A binder for this site on holo-[acyl-carrier-protein] synthase from Alkaliphilus metalliredigens faces a mixed surface, where aromatic and aliphatic side chains lie among charged ones. Covering the greasy groups can favor binding, but burying a charge without a partner is costly.

Target sequence: MIKGIGIDIIEIERIARALEKNPRFKERLFTLEENRGFIEKGGHPASIAGVFAAKEAVVKALGTGISNMKWKDIEVLKDSAGKPYIKLHNNALEIAYSKNINEIFISISHSKENAVAQAIAT

Starting minibinder, 69 residues: SAAEERARHFAELQGMFADIARLKAEKAENPESEEVKEKLLAKLDAAFDHIEEHGFPMHLLDLMDKYLN

A model of the two together, with the target as the first chain:
């Protein structure tokens, strides 16, 4: 049963530039593992924008806004095949439990100029 | 009202963005000043805390580009 759906779209160049100019915000938004992943992929702006959009999509799928959560509590990781998946921590995990959400599936795609992510909470 | 409260929190955030721009300009004139660097980092953290506390979307980081260019 689908408990929530979220989608987000973002302009790649604009968000990548904003985070580059303010690396402290990048440190606040992304876990060490997420940041390591960006470096291993050559720092591609599309990758950063995709993870950004995925976190927004997950928050929308949870239906609560970010209230009482930290953006790092929604971690976007990749499996051995490179497929993105979500790991929730702290209050984000507790909110999912309270809503009987067992898994959150995501998909991330991008064009030359935009990244889009969808989240489905089940 | 809820609308007035949200408008007030947004105005506070805009003020923080303006402070960040001012501190960045001060840092550019005083690049070795640890005091200016610490003030800038503290204001960046405060703005981010404000975004998270009041449920503003991360997309507001684009608006910050207006103040930080």
């Amino acid at each position: 049963m689908i408990k929530g759906i979220g989608i987000d779209i973002i302009e790649i160049e604009r968000i990548a530039r904003a985070l580059e100019k303010n690396p402290r915000f990048k440190e606040r938004l992304f876990t060490l593992e997420e940041n390591r992943g960006f470096i291993e992929k050559g720092g591609h702006p599309a990758s950063i924008a995709g993870v950004f959009a995925a976190k927004e999509a997950v928050v929308k799928a949870l239906g609560t806004g970010i209230s009482n959560m930290k953006w790092k509590d929604i971690e976007v990781l990749k499996d051995s095949a490179g497929k993105p998946y979500i790991k929730l921590h702290n209050n984000a995990l507790e909110i999912a439990y309270s809503k009987n959400i067992n898994e959150i599936f995501i998909s991330i795609s991008h064009s030359k100029e935009n990244a889009v992510a969808q989240a489905i909470a089940t | 009202s809820a609308a007035e409260e949200r408008a007030r929190h947004f105005a506070e955030l805009q003020g923080m963005f303006a402070d960040i721009a001012r501190l960045k300009a001060e840092k550019a004139e005083n690049p070795e000043s640890e005091e200016v660097k610490e003030k800038l980092l503290a204001k960046l953290d405060a703005a981010f805390d404000h975004i998270e506390e009041h449920g503003f979307p991360m997309h507001l980081l684009d608006l910050m580009d207006k103040y930080l260019n």

All complexes here are computer models, and the binding outcomes are predictions drawn from them, not measurements. Each mutant is made from the incumbent, the best design so far, and edits always refer to the binder.

Problem: Do L44I, D45Y and M58N improve the binder's predicted affinity?

Solution: No, predicted affinity drops sharply. In helix 2, binder L44 rests on target R24 and F25, while D45 pairs with target R24 and R28. The binder's loop residue M58 lies against target L29, F52, E56 and W71. The mutant cannot be placed reliably. Lost charge pairing or hydrophobic contact could be responsible.

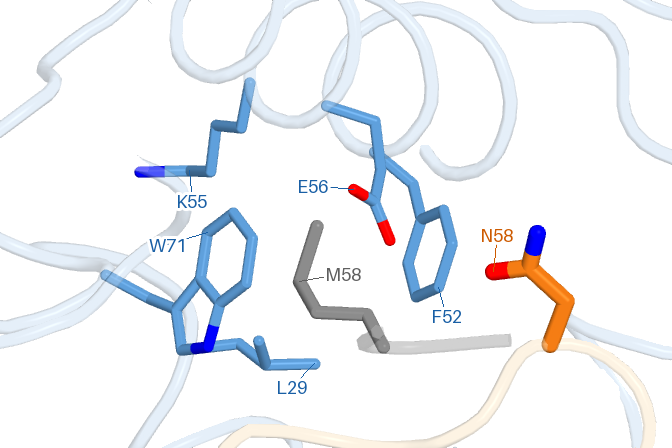
M58N near target L29, F52, E56 and W71, with the old side chain gray, the new one orange and target residues blue. Each close-up shows one of several predicted models, with close polar atoms joined by dashes; the text follows the consensus of the predictions, so the two can differ.

Problem: Are E53K, M58H and M64I likely to harm binding?

Solution: No, they are predicted to help, and this mutant becomes the incumbent. In helix 2, K53 gains a backbone hydrogen bond to target N68, and neighboring E52 adds backbone bonds to target N68 and M69. H58 gives up methionine's contacts, while I64 in helix 3 keeps target F25 but leaves N22. The new backbone pairing may outweigh the lost packing, though no edit can be credited alone.

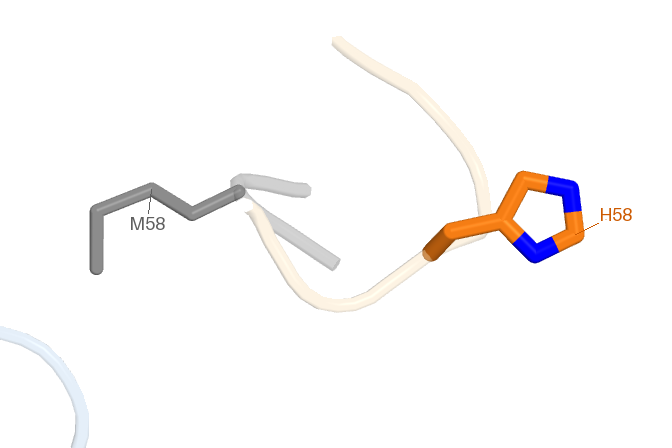
The M58H edit in the binder.

Problem: Say we engineer in F56M, L61W and D65Y. Gain, loss or no real change in binding?

Solution: A predicted loss. Loop position 56 only grazes target I66 either way. In helix 3, the bulkier W61 keeps target I15 but trades I10 and R14 for L19 and F52. Y65 lies against target R14 without aspartate's salt bridge, and binder H59 loses its hydrogen bond to target D8. The added bulk seems not to repay these polar losses.

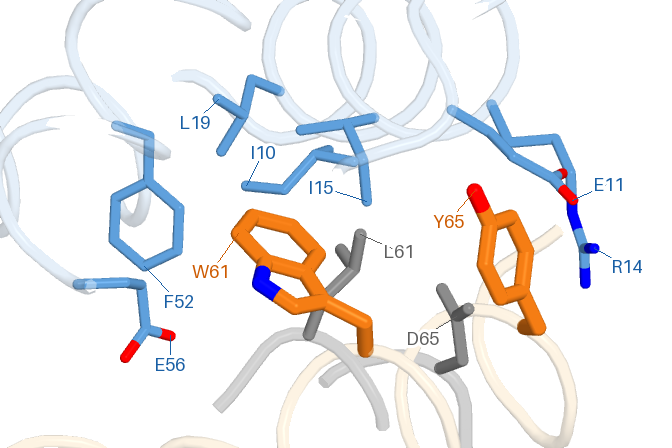
L61W and D65Y with target I10, R14, I15, L19 and F52.

Problem: Does the D49E, E52Q, N69M mutant hold onto the target as well as the incumbent?

Solution: No, it is predicted to hold far less well, with no dependable docking. In helix 2, binder D49 and E52 both form salt bridges with target R28, while the binder's terminal N69 hydrogen-bonds to the backbone of target A18. Lengthening one acid, neutralizing the other and removing the terminal side-chain amide could each contribute.

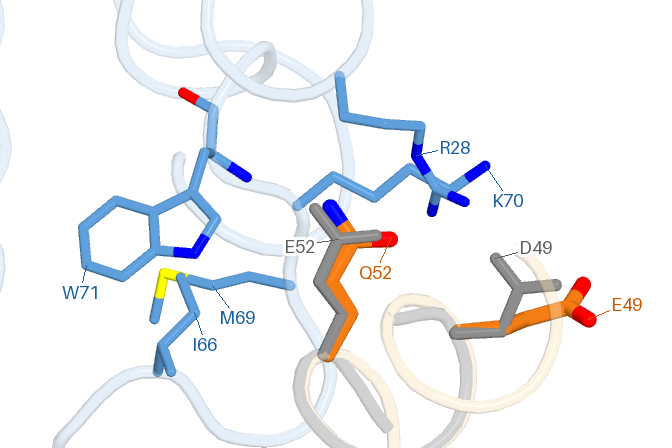
E52Q and D49E with target R28, M69, K70 and W71.

Problem: Compare the L60F, N69E mutant with the incumbent: which is predicted to bind more tightly?

Solution: The incumbent, by far. Its L60, in helix 3, sits against target F52 and W71, and its N69 touches target A18, K21 and F25. The mutant has no trustworthy placement, so the effects of the larger ring and the new charge cannot be separated here.

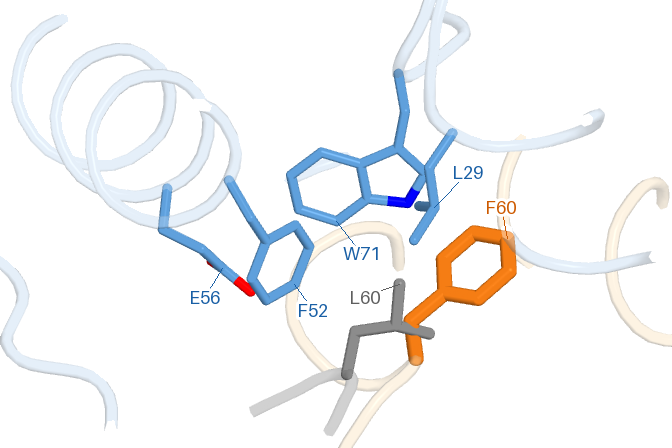
L60F with target L29, F52, E56 and W71.

Problem: If the D65Y, L68W mutant were built, would it beat the incumbent?

Solution: Probably not; it is predicted to fall far short. In helix 3, Y65 again forfeits the salt bridge to target R14, and W68 meets target N22 where leucine covers F25. Binder H59 also loses target D8, F52 and E56. Large aromatics here may shift the binder off useful contacts.

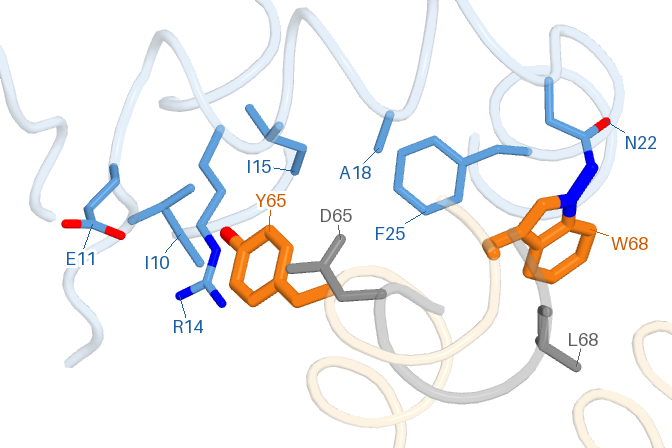
L68W and D65Y with target R14, A18, N22 and F25.

Problem: Does H59F alone improve predicted affinity?

Solution: No, predicted affinity falls steeply, and no convincing complex emerges. This loop histidine hydrogen-bonds to target D8 and leans on target F52 and E56. Phenylalanine keeps a ring but cannot donate that bond, which probably suits the acidic surroundings poorly.

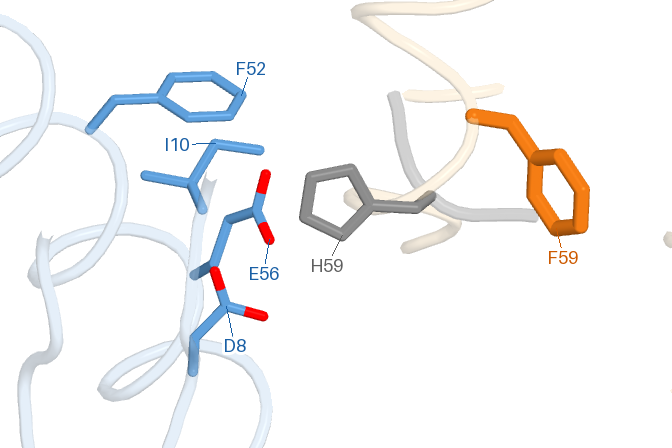
H59F with target D8, I10, F52 and E56.

Problem: Are H59D, L60F and I64Y likely to harm binding?

Solution: Yes, harm is predicted. D59 makes no lasting contact, perhaps repelled by target D8 and E56. F60 lies on target F25 instead of F52 and W71, and Y64 leaves target F25 to hydrogen-bond with N22. Binder F48 also loses target W71, suggesting a slide into a poorer position.

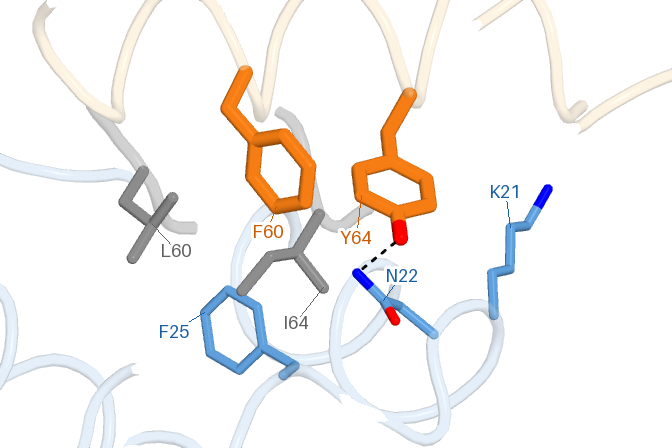
L60F and I64Y with target K21, N22 and F25.

Problem: Say we introduce L60Q. Gain, loss or no real change?

Solution: A large predicted loss, leaving the binder's placement uncertain. Glutamine puts a polar amide where leucine meets the rings of target F52 and W71, so this spot appears to need a hydrophobic side chain.

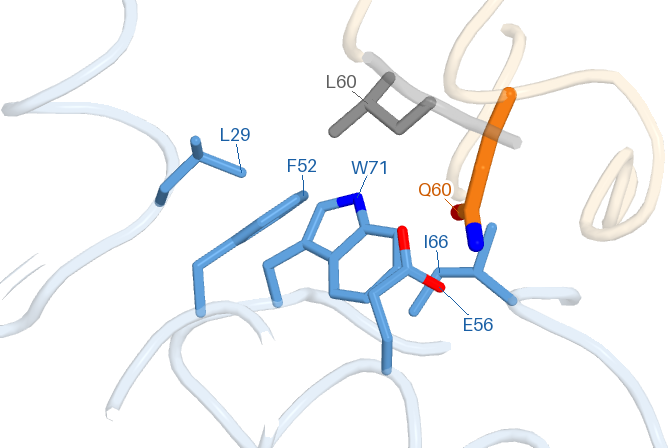
L60Q with target L29, F52, I66 and W71.

Problem: Does the L44V, F56A mutant hold on as well as the incumbent?

Solution: Yes, it is predicted to hold even better, and it becomes the incumbent. V44 settles against target F25, whereas leucine only brushes target N22 and F25. A56 gives up a glancing contact with target I66. A snugger fit for helix 2 or less bulk in the loop could explain the gain.

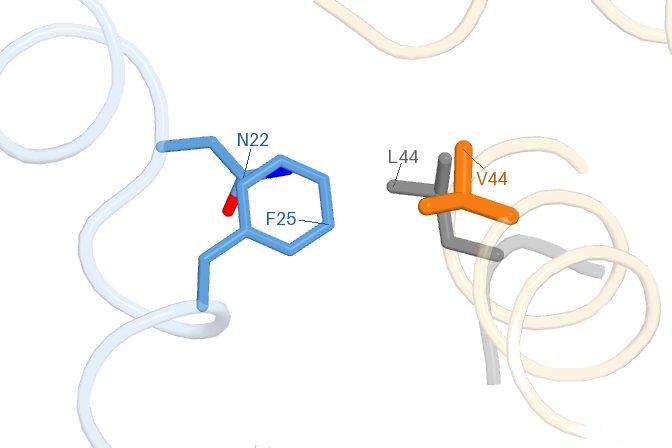
L44V with target N22 and F25.

Problem: Which is expected to bind more tightly, the L61Y, D62Q, N69Y mutant or the incumbent?

Solution: The incumbent, by a wide margin. Its L61 touches target R14 and I15, its D62 pairs with target R14, and its N69 bonds to the backbone of target A18. Extra bulk and a missing charge may unseat helix 3, but the mutant's model is too uncertain to tell.

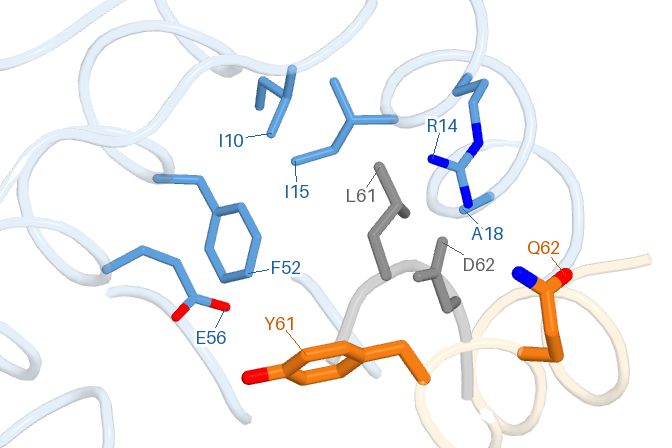
L61Y and D62Q with target I10, R14, I15 and A18.

Problem: Would an L60H, I64V mutant beat the incumbent?

Solution: Probably not; its predicted binding is far weaker, with no clear docking. Histidine brings polarity to the spot facing target F52 and W71, and valine shortens the side chain covering target F25. Both plausibly erode hydrophobic contact.

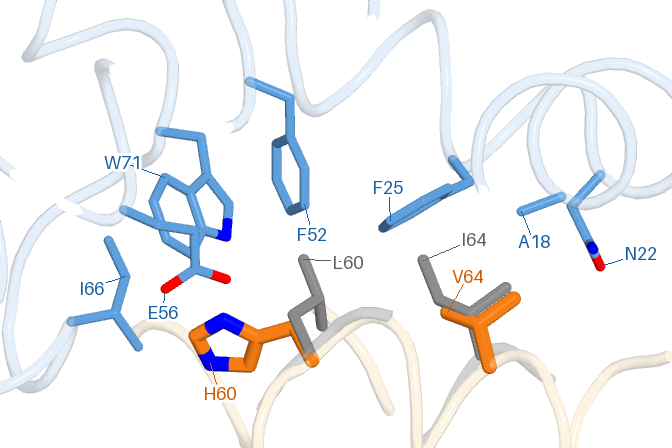
L60H and I64V with target F25, F52 and W71.

Problem: With V44 and A56 in place, does H59F improve predicted affinity?

Solution: No, predicted affinity again drops sharply. Histidine here hydrogen-bonds to target D8 and E56, whereas F59 finds no stable partner. Backbone bonds to target S67, N68 and M69 are also lost, suggesting that the disturbance spreads to helix 2.

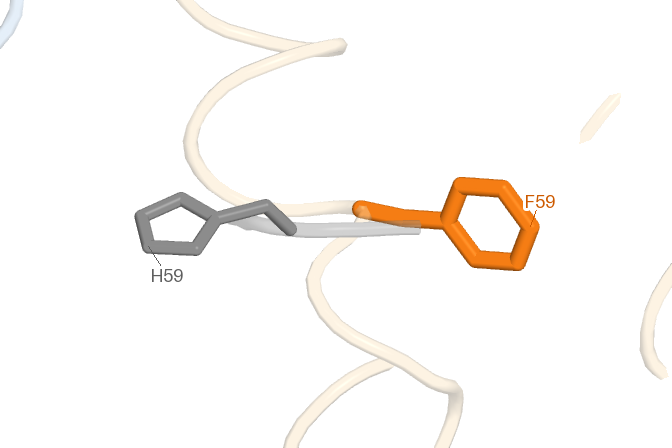
The H59F edit in the binder.

Problem: Is F48Q likely to harm binding?

Solution: Yes, severe harm is predicted. From helix 2, binder F48 nestles among target F25, R28, L29 and W71. Glutamine presumably cannot replace that broad nonpolar face, and the mutant finds no reliable seat.

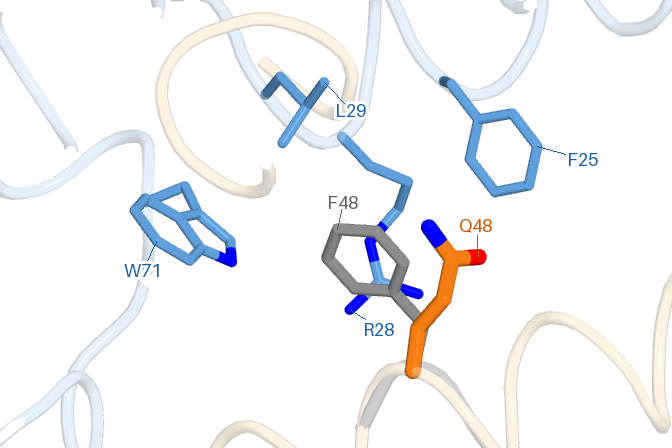
F48Q with target F25, R28, L29 and W71.

Problem: Say we combine F48Y, E52N and L60F. Gain, loss or no real change?

Solution: A large predicted loss, without a credible complex. Y48 adds a hydroxyl in largely greasy surroundings, the shorter, neutral N52 cannot form a salt bridge with target R28, and F60 adds bulk beside target F52 and W71. This mutant alone cannot show which edit matters.

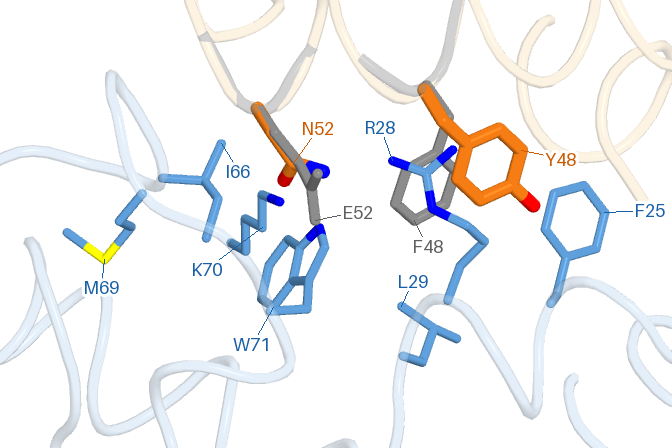
E52N and F48Y with target F25, R28, K70 and W71.

Problem: With L60F alone, does the binder hold on as well as before?

Solution: Yes, it is predicted to hold better, and this mutant becomes the incumbent. F60 keeps target F52 and W71, reaches target L29 and hydrogen-bonds through its backbone to target E56, although binder K53 loses a bond to target S67. The ring probably fills this hydrophobic patch more fully. The earlier losses involving L60F may therefore reflect its companion edits or, in some cases, a different incumbent.

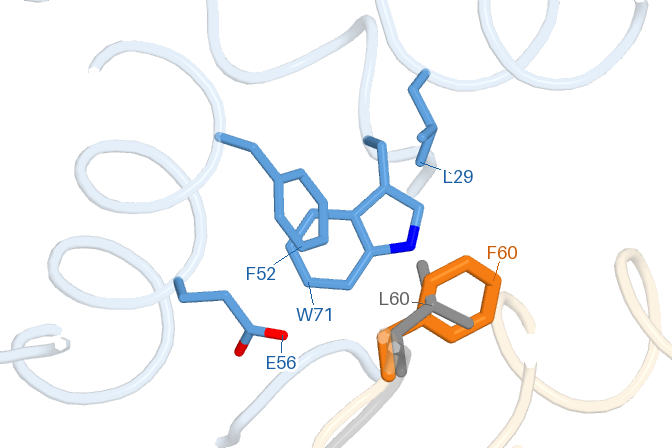
L60F with target L29, F52, E56 and W71.

Problem: Compare H59F, now beside F60, with the incumbent: which is predicted to bind more tightly?

Solution: The incumbent. F59 loses histidine's bond to target D8 and its contact with target I10 and E56, while binder E52 lets go of target W71. New contacts with target K21, N22 and R24 apparently do not compensate.

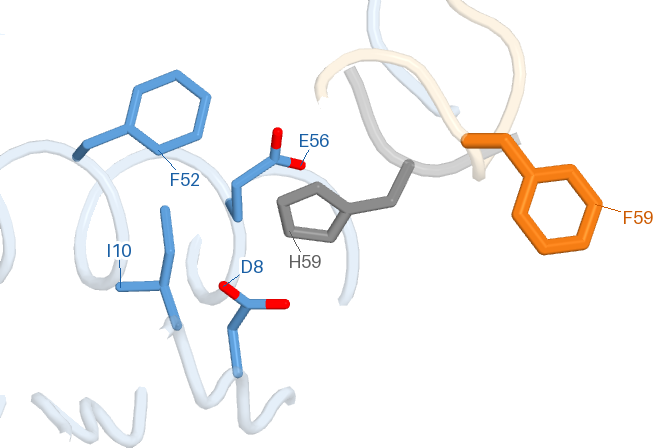
H59F with target D8, I10, F52 and E56.

The best design overall carries L44V, E53K, F56A, M58H, L60F and M64I, and is predicted to bind far better than the starting binder.

Final sequence: SAAEERARHFAELQGMFADIARLKAEKAENPESEEVKEKLLAKVDAAFDHIEKHGAPHHFLDLIDKYLN

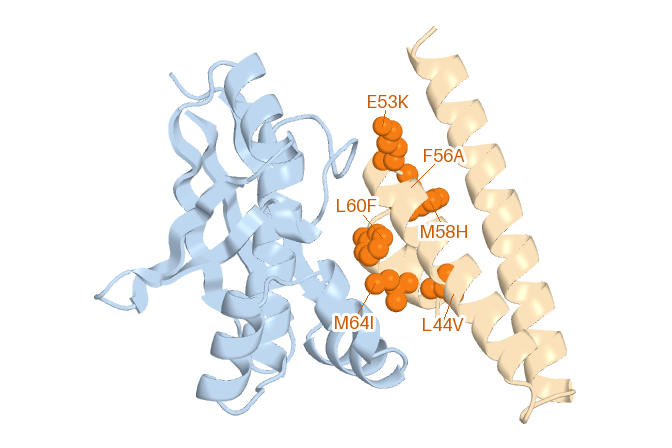
The final complex, with the target pale blue, the binder pale orange and side chains that differ from the start as orange spheres.

The predictions favor a hydrophobic center, with phenylalanines at binder positions 48 and 60 together covering target F25, L29, F52 and W71. Aliphatic side chains flank them: V44, I64 and L68 on target F25, and L61 on target R14 and I15.

Around that center, they favor matched polar groups. Binder H59 bonds to target D8, the acids D45, D49 and E52 pair with target R28, and D62 and D65 pair with target R14. The backbone at binder positions 52 and 53 meets the target loop at N68 and M69, and binder N69 bonds to target A18.

Single edits argue most directly against glutamine at 48 or 60 and phenylalanine at 59. Combined edits suggest, less certainly, that a design should also avoid neutralizing the interface acids, replacing N69, or putting large aromatics at 61, 64, 65 and 68.